# Side-chain changes in a minibinder modelled against TnpV

## The starting design and its site

The starting design is a 77-residue minibinder that lays two helices across a mostly helical surface of the TnpV protein.

Starting design: SDQEEMEELKEAIQRVKRKLADLDGLEQRSKDMKAKSGSKDKKSIYQAFIGFAKRYKAEAQNFKAELQTRLAALQAQ

Target sequence: MAKFEFEYTEIDGLLYPNIEIDGKAELDSLGKYGRLRLNYLHEQKFGMYRELLLTGKLAEHCMTIEKTAFEMTERVRADYLKAHPMPEYDTMKRIRLSELAQEIADECVLRNLICK

Here is the predicted structure of the unmutated complex.
Amino acid sequence: MAKFEFEYTEIDGLLYPNIEIDGKAELDSLGKYGRLRLNYLHEQKFGMYRELLLTGKLAEHCMTIEKTAFEMTERVRADYLKAHPMPEYDTMKRIRLSELAQEIADECVLRNLICK
Amino acid sequence: SDQEEMEELKEAIQRVKRKLADLDGLEQRSKDMKAKSGSKDKKSIYQAFIGFAKRYKAEAQNFKAELQTRLAALQAQ
């Protein structure tokens, strides 16, 4: 098991510690929605990004957002397909309807959770 | 046409296979992170990711099987 020790890199005669950032492993483990939230905070909500980073809560926040996004996706997809029943005899329409339900769920999650 | 439908089915099957690979990755990363975590709260979140990946894999596998059945039916014509 690797220890939590600093390694150093030499640049122009100076030694700089290679520091493993707290929560890096958690941030690297994020799926699509968690990474989208992380990027959104960094690009569009830098004040919140910095506050979460400095308080050590950035990874936990993005993990919680990802969990909520999965749950919301499941609910939105299910509600859409319940209201728009799959046709029995048209395989291509079933494919397109399934993909549309996912697209609607993704947009809902992006608008109401991720990019808020 | 039947040939156009067969091609679209093959493409849809490939999209589902890519989604399954992504969900396998999510499940495995989440299992690894759960095992590494000393925090009960983090373990609970990673367990939720595992459950999500398993449910969506099951749905995607069922959908893939349906598409493969339709493709086989068209190929037998």
């Amino acid at each position: 098991m690797a220890k939590f020790e600093f390694e150093y890199t030499e640049i122009d005669g100076l030694l700089y510690p290679n520091i493993e950032i707290d929560g890096k492993a958690e941030l690297d483990s994020l799926g699509k929605y968690g990474r989208l939230r992380l990027n959104y905070l960094h690009e569009q909500k830098f004040g919140m990004y910095r506050e979460l980073l400095l308080t050590g809560k950035l990874a936990e926040h993005c993990m919680t957002i990802e969990k909520t996004a999965f749950e919301m996706t499941e609910r939105v997809r299910a509600d859409y397909l319940k209201a728009h029943p799959m046709p029995e005899y048209d395989t291509m329409k079933r494919i397109r309807l399934s993909e549309l339900a996912q697209e609607i769920a993704d947009e809902c999650v992006l608008r109401n959770l991720i990019c808020k | 046409s039947d040939q156009e439908e067969m091609e679209e089915l093959k493409e849809a099957i490939q999209r589902v296979k890519r989604k399954l690979a992504d969900l396998d990755g999510l499940e495995q990363r989440s299992k690894d992170m759960k095992a590494k975590s000393g925090s009960k709260d983090k373990k609970s979140i990673y367990q939720a990711f595992i459950g999500f990946a398993k449910r969506y894999k099951a749905e995607a596998q069922n959908f893939k099987a349906e598409l493969q059945t339709r493709l086989a039916a068209l190929q037998a014509q």

Binder helix 1 runs from target Met92, Ile95 and Glu99, past Phe70, to Ala25, Glu26 and Ser29. Helix 2 returns along the target stretch from Met63 to Arg77 and ends beside Thr91 and Arg94. Nothing here has been tested at the bench: all structures and effects on binding are model predictions. Each step makes one change to the parent, the best design up to that point.

## The two ends of the interface

Step 1, Glu5Asn in helix 1, is predicted to be strongly deleterious. The glutamate rests against target Met92, whereas the variant cannot be placed reliably on the target. Asparagine is shorter, uncharged and less favourable in helices, but without a dependable pose the cause remains open. Glu5 stays.

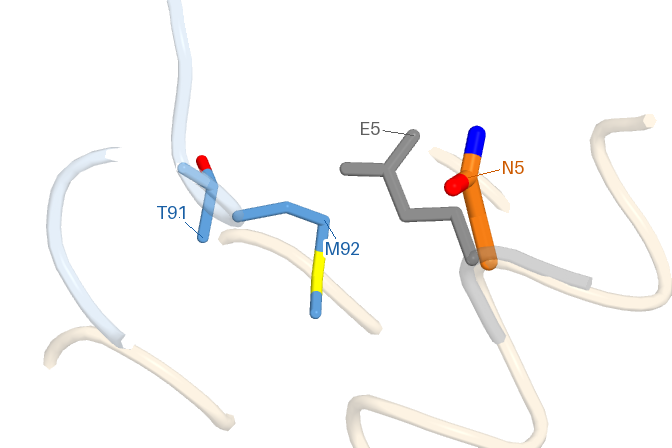
Glu5Asn overlaid on the parent's pose near target Thr91 and Met92, with the old side chain in gray, the new in orange and target residues in blue. Dashes in these pictures mark polar contacts in a single prediction; the description keeps to bonds found in a majority of the models.

Step 2, Leu26Tyr in helix 1, makes predicted binding much stronger. Leucine touches only target Phe70. Tyrosine keeps that contact, reaches target Gly31 and Glu66, and hydrogen-bonds to the latter. A larger ring with a polar tip plausibly suits this partly aromatic, partly acidic patch, outweighing the loss of packing between binder Tyr56 and target Glu74. The change is carried forward.

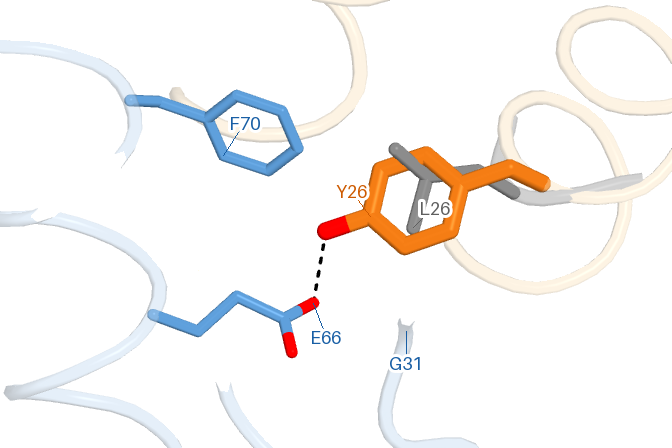
Leu26Tyr with target Gly31, Glu66 and Phe70.

In step 3, Arg29Lys, also in helix 1, is predicted to be very harmful. The arginine only grazes target Ser29 and Leu30, yet the lysine variant yields no trustworthy pose. Charge is conserved, and such slight contacts do not explain the loss. The parent is retained.

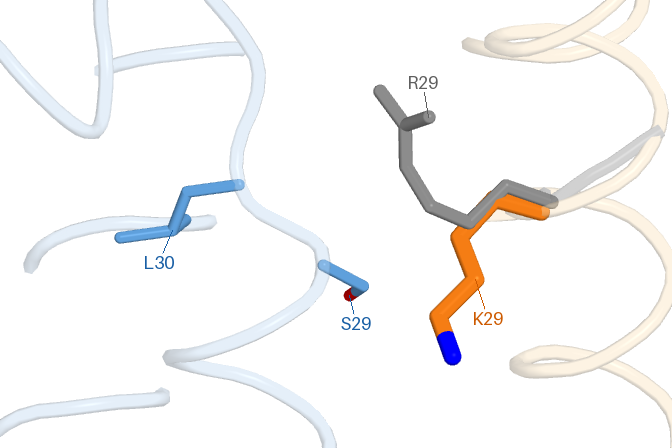
Arg29Lys superimposed on the parent's pose, beside target Ser29 and Leu30.

Step 4, Asp41Lys in helix 2, is predicted to be beneficial. Aspartate has no persistent partner on the target, while lysine lies against target Glu60 and forms a salt bridge with it. The longer, positive side chain appears to exploit a carboxylate that aspartate cannot pair with. Leu26Tyr/Asp41Lys becomes the parent.

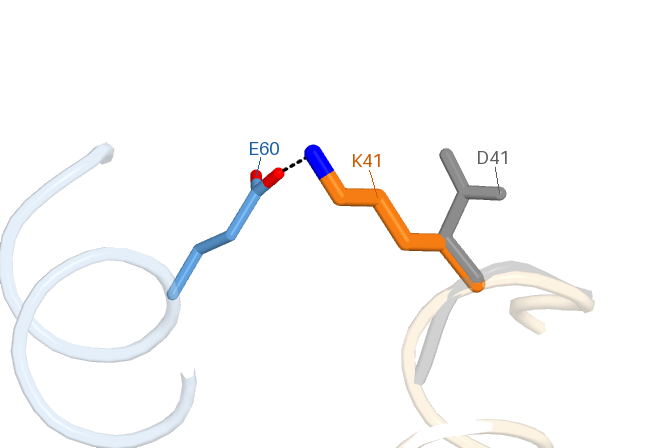
Asp41Lys with target Glu60.

## The aromatic face and its surroundings

With Phe52Leu in helix 2, step 5, predicted binding is much weaker. Phenylalanine spans target Phe70, Glu71 and Glu74, but leucine reaches only Phe70, and binder Phe49 loses its own contact with that ring. The broad aromatic face probably both covers the target helix and supports neighbouring packing. Phe52 is kept.

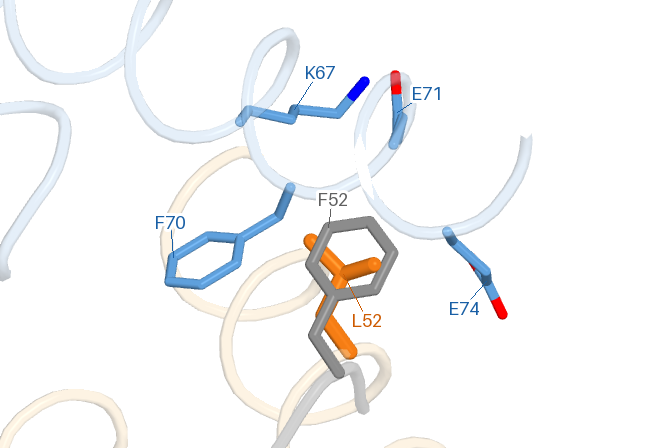
Phe52Leu with target Lys67, Phe70, Glu71 and Glu74.

Step 6, Arg15Lys in helix 1, is predicted to be neutral. The salt bridge to target Glu99 fades to a marginal contact, while binder Phe52 gains packing against target Lys67. The bridge may contribute little, or its loss may be offset. The change is not adopted.

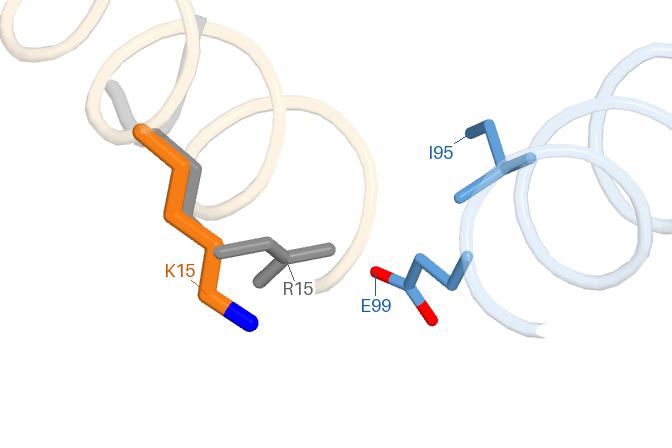
Arg15Lys with target Ile95 and Glu99.

Step 7 introduces Tyr46His in helix 2 and is predicted to be strongly deleterious. Tyrosine lies across target Glu26 and Met63, whereas the smaller histidine retains only Met63. Binder Lys41 also loses its packing against target Glu60. Binder Arg29, which in this parent touches target Ser29 and hydrogen-bonds to its backbone, loses both interactions, suggesting that this whole end loosens. The variant is dropped.

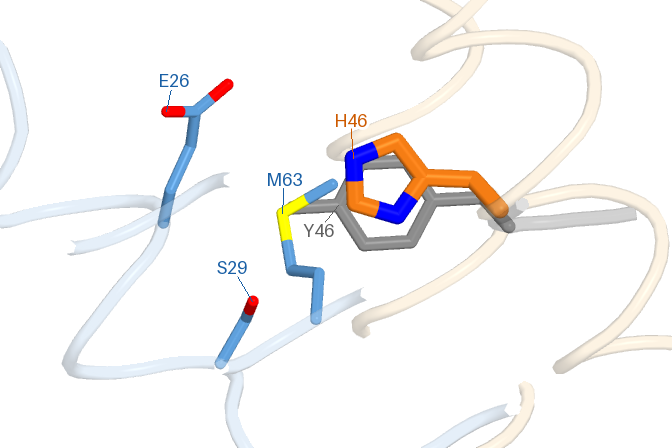
Tyr46His with target Glu26, Ser29 and Met63.

Step 8, Tyr46Met, also leaves predicted binding far weaker. Methionine likewise holds target Met63 but misses Glu26, and packing disappears between binder Met33 and target Ser29, and between binder Lys42 and target Glu26. Since neither a small polar ring nor a flexible hydrophobic chain substitutes, the size and shape of tyrosine seem to matter. Tyr46 remains.

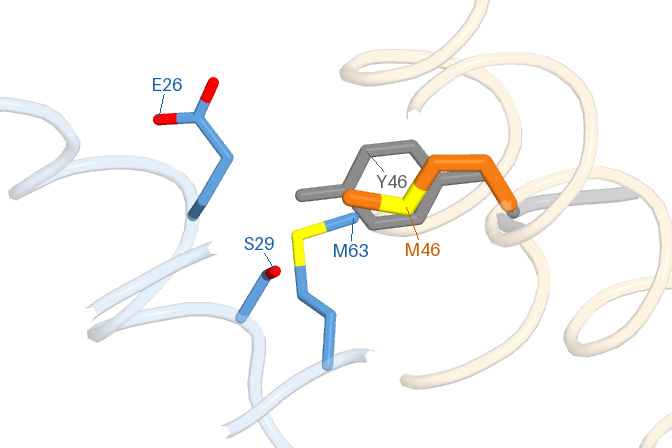
Tyr46Met with target Glu26, Ser29 and Met63.

Further along helix 2, Tyr56His in step 9 is predicted to be harmless. Tyrosine, which in the current parent again rests against target Glu74, gives way to a histidine that hydrogen-bonds to the same residue. The trade appears roughly even, and the parent stands.

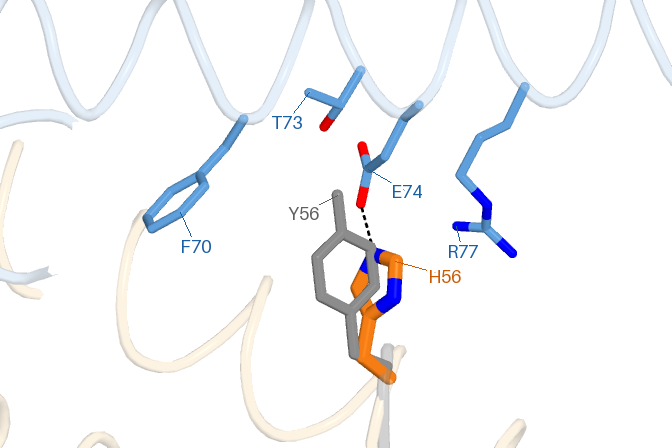
Tyr56His with target Phe70, Thr73, Glu74 and Arg77.

Step 10, Ala48Lys in helix 2, is predicted to be very harmful. Alanine sits against target Lys67, but the new lysine finds no lasting contact. Binder Lys41, Lys42 and Ile45 also lose packing against target Glu60, Met63 and Lys67, respectively. Added bulk, repulsion from target Lys67, or both may displace this part of the helix. Ala48 is retained.

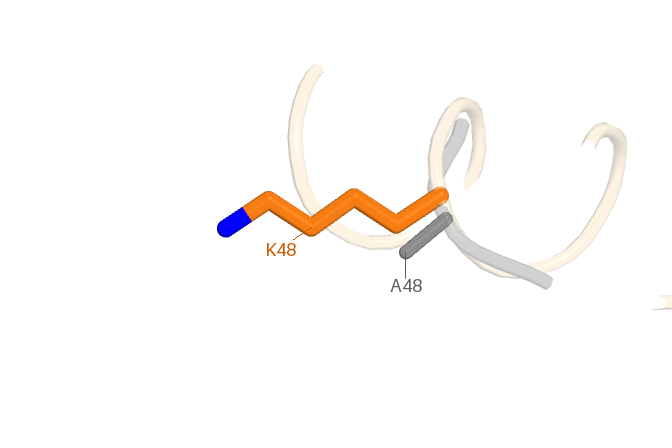
Ala48Lys with the parent overlaid on the variant's pose, and no target residue near enough to be drawn.

## The target helix bearing Met92, Ile95 and Glu99

In step 11, Val16Tyr in helix 1, predicted binding is stronger. Valine makes no consistent contact, whereas tyrosine reaches target Ile95. Binder Phe63 gains contacts with target Met86 and Ser98, and binder Glu66 hydrogen-bonds to target Thr91. Fuller packing around the hydrophobic Ile95 apparently outweighs the contacts lost between binder Glu5 and target Met92, and between binder Arg29 and target Ser29. Val16Tyr/Leu26Tyr/Asp41Lys is now the parent.

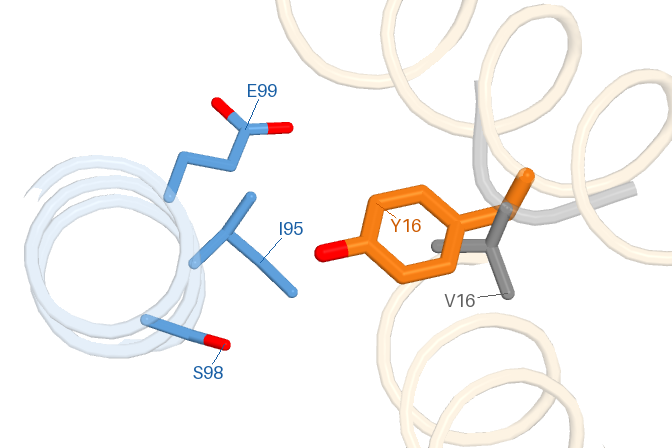
Val16Tyr with target Ile95, Ser98 and Glu99.

Step 12, the adjacent Arg15Met, is predicted to be neutral. Methionine replaces the salt bridge to target Glu99 with simple packing, and binder Lys19 takes over the charge pairing. As with lysine at this position, the arginine seems replaceable, though the parent is left unchanged.

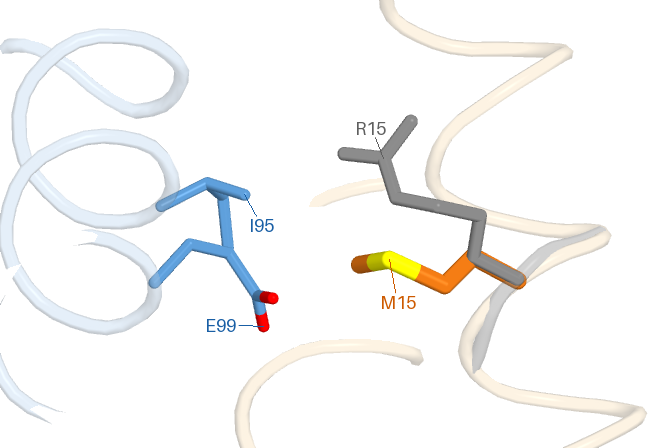
Arg15Met with target Ile95 and Glu99.

Predicted binding is about the same after step 13, Leu9Ala in helix 1. Leucine packs against target Met92, which alanine scarcely reaches. Binder Glu5 and Leu67 both pick up contacts with that methionine, perhaps compensating for the smaller side chain. The change is not carried forward.

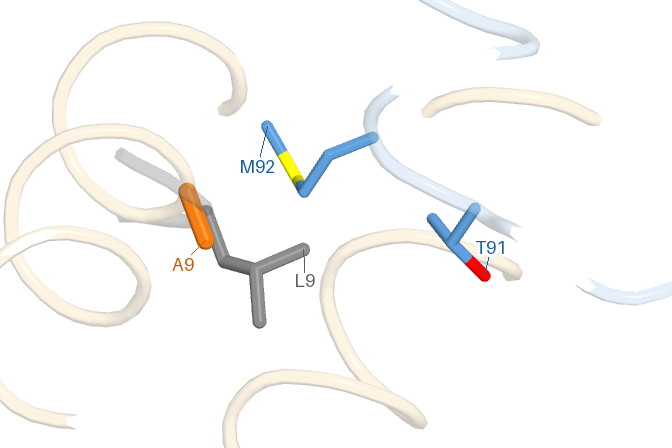
Leu9Ala with target Thr91 and Met92.

Step 14, Leu9Ile, is also predicted to be neutral. Isoleucine preserves the hydrophobic contact with target Met92. Binder Tyr16 and Tyr56 gain hydrogen bonds to target Glu99 and Gln102, respectively, while binder Glu66 loses packing against target Thr91 and Arg94, and binder Arg70 against Thr91. These shifts seem to cancel, and Leu9 stays.

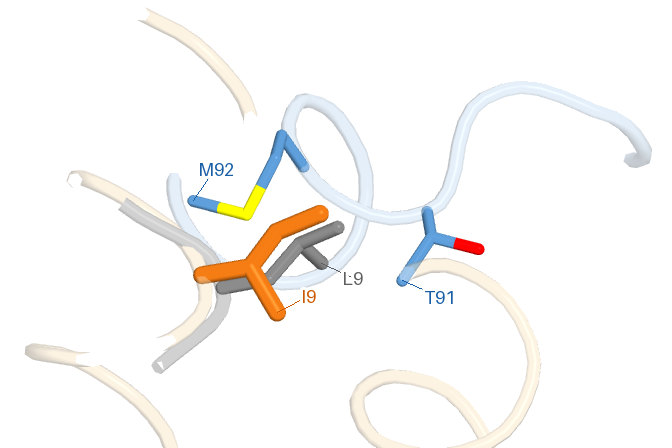
Leu9Ile with target Thr91 and Met92.

## The middle of binder helix 2

Tyr56Lys, step 15, is predicted to be harmless. In this parent the tyrosine only skims the target. Lysine hydrogen-bonds to target Gln102 but brings a positive charge close to target Arg77, and packing is lost between binder Tyr26 and target Glu66, and between binder Phe52 and target Glu71. Together with the histidine variant, this suggests a tolerant position. The parent keeps Tyr56.

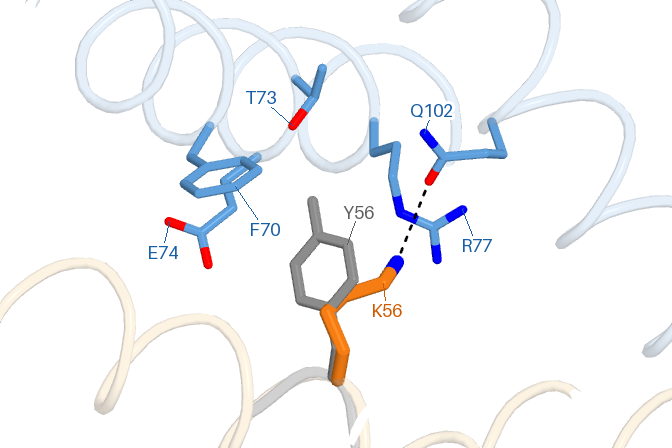
Tyr56Lys with target Phe70, Thr73, Glu74, Arg77 and Gln102.

Step 16, Phe49Leu, leaves predicted binding essentially unchanged. Leucine gives up target Met63 but still contacts target Glu66, Lys67 and Phe70, and binder Arg29 regains its packing and backbone hydrogen bond with target Ser29. An aliphatic side chain appears sufficient here, unlike at position 52. The change is not adopted.

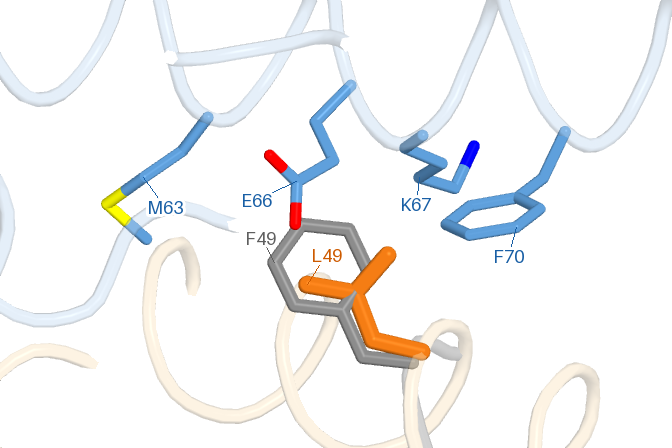
Phe49Leu with target Met63, Glu66, Lys67 and Phe70.

## The interface as a whole

The best design of the series is Val16Tyr/Leu26Tyr/Asp41Lys. Its interface is modelled with confidence, and its predicted binding is much stronger than that of the starting design.

Final design: SDQEEMEELKEAIQRYKRKLADLDGYEQRSKDMKAKSGSKKKKSIYQAFIGFAKRYKAEAQNFKAELQTRLAALQAQ

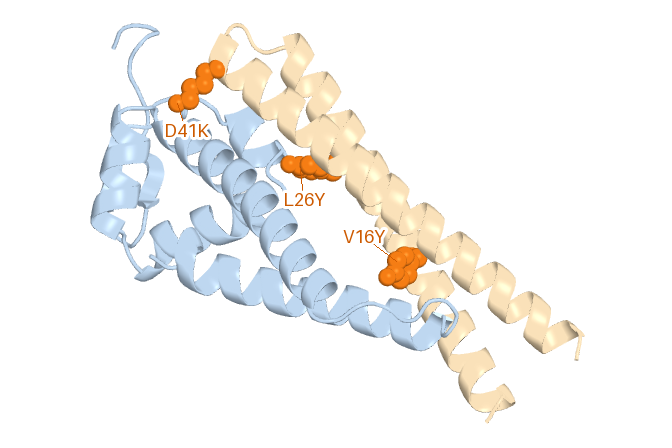
The final complex, with the target in pale blue, the binder in pale orange and the Val16Tyr/Leu26Tyr/Asp41Lys side chains as orange spheres.

The predictions favor large aromatic side chains at four binder positions: Tyr26 against target Gly31, Glu66 and Phe70; Phe52 over target Phe70, Glu71 and Glu74; Tyr46 across target Glu26 and Met63; and Tyr16 on target Ile95. They also favor lysine at binder position 41, opposite target Glu60, and alanine over lysine at 48, facing target Lys67. Salt bridges from binder Glu8, Lys42, Arg55, Glu59 and Glu66 line the modelled interface, although no step tests them.

Binder positions 9, 15 and 56 tolerate the alternatives tried, and 49 accepts leucine. The predictions argue against smaller side chains at 46 or 52 and a long, positive one at 48. They also disfavor Glu5Asn and Arg29Lys, for reasons the contacts leave unresolved.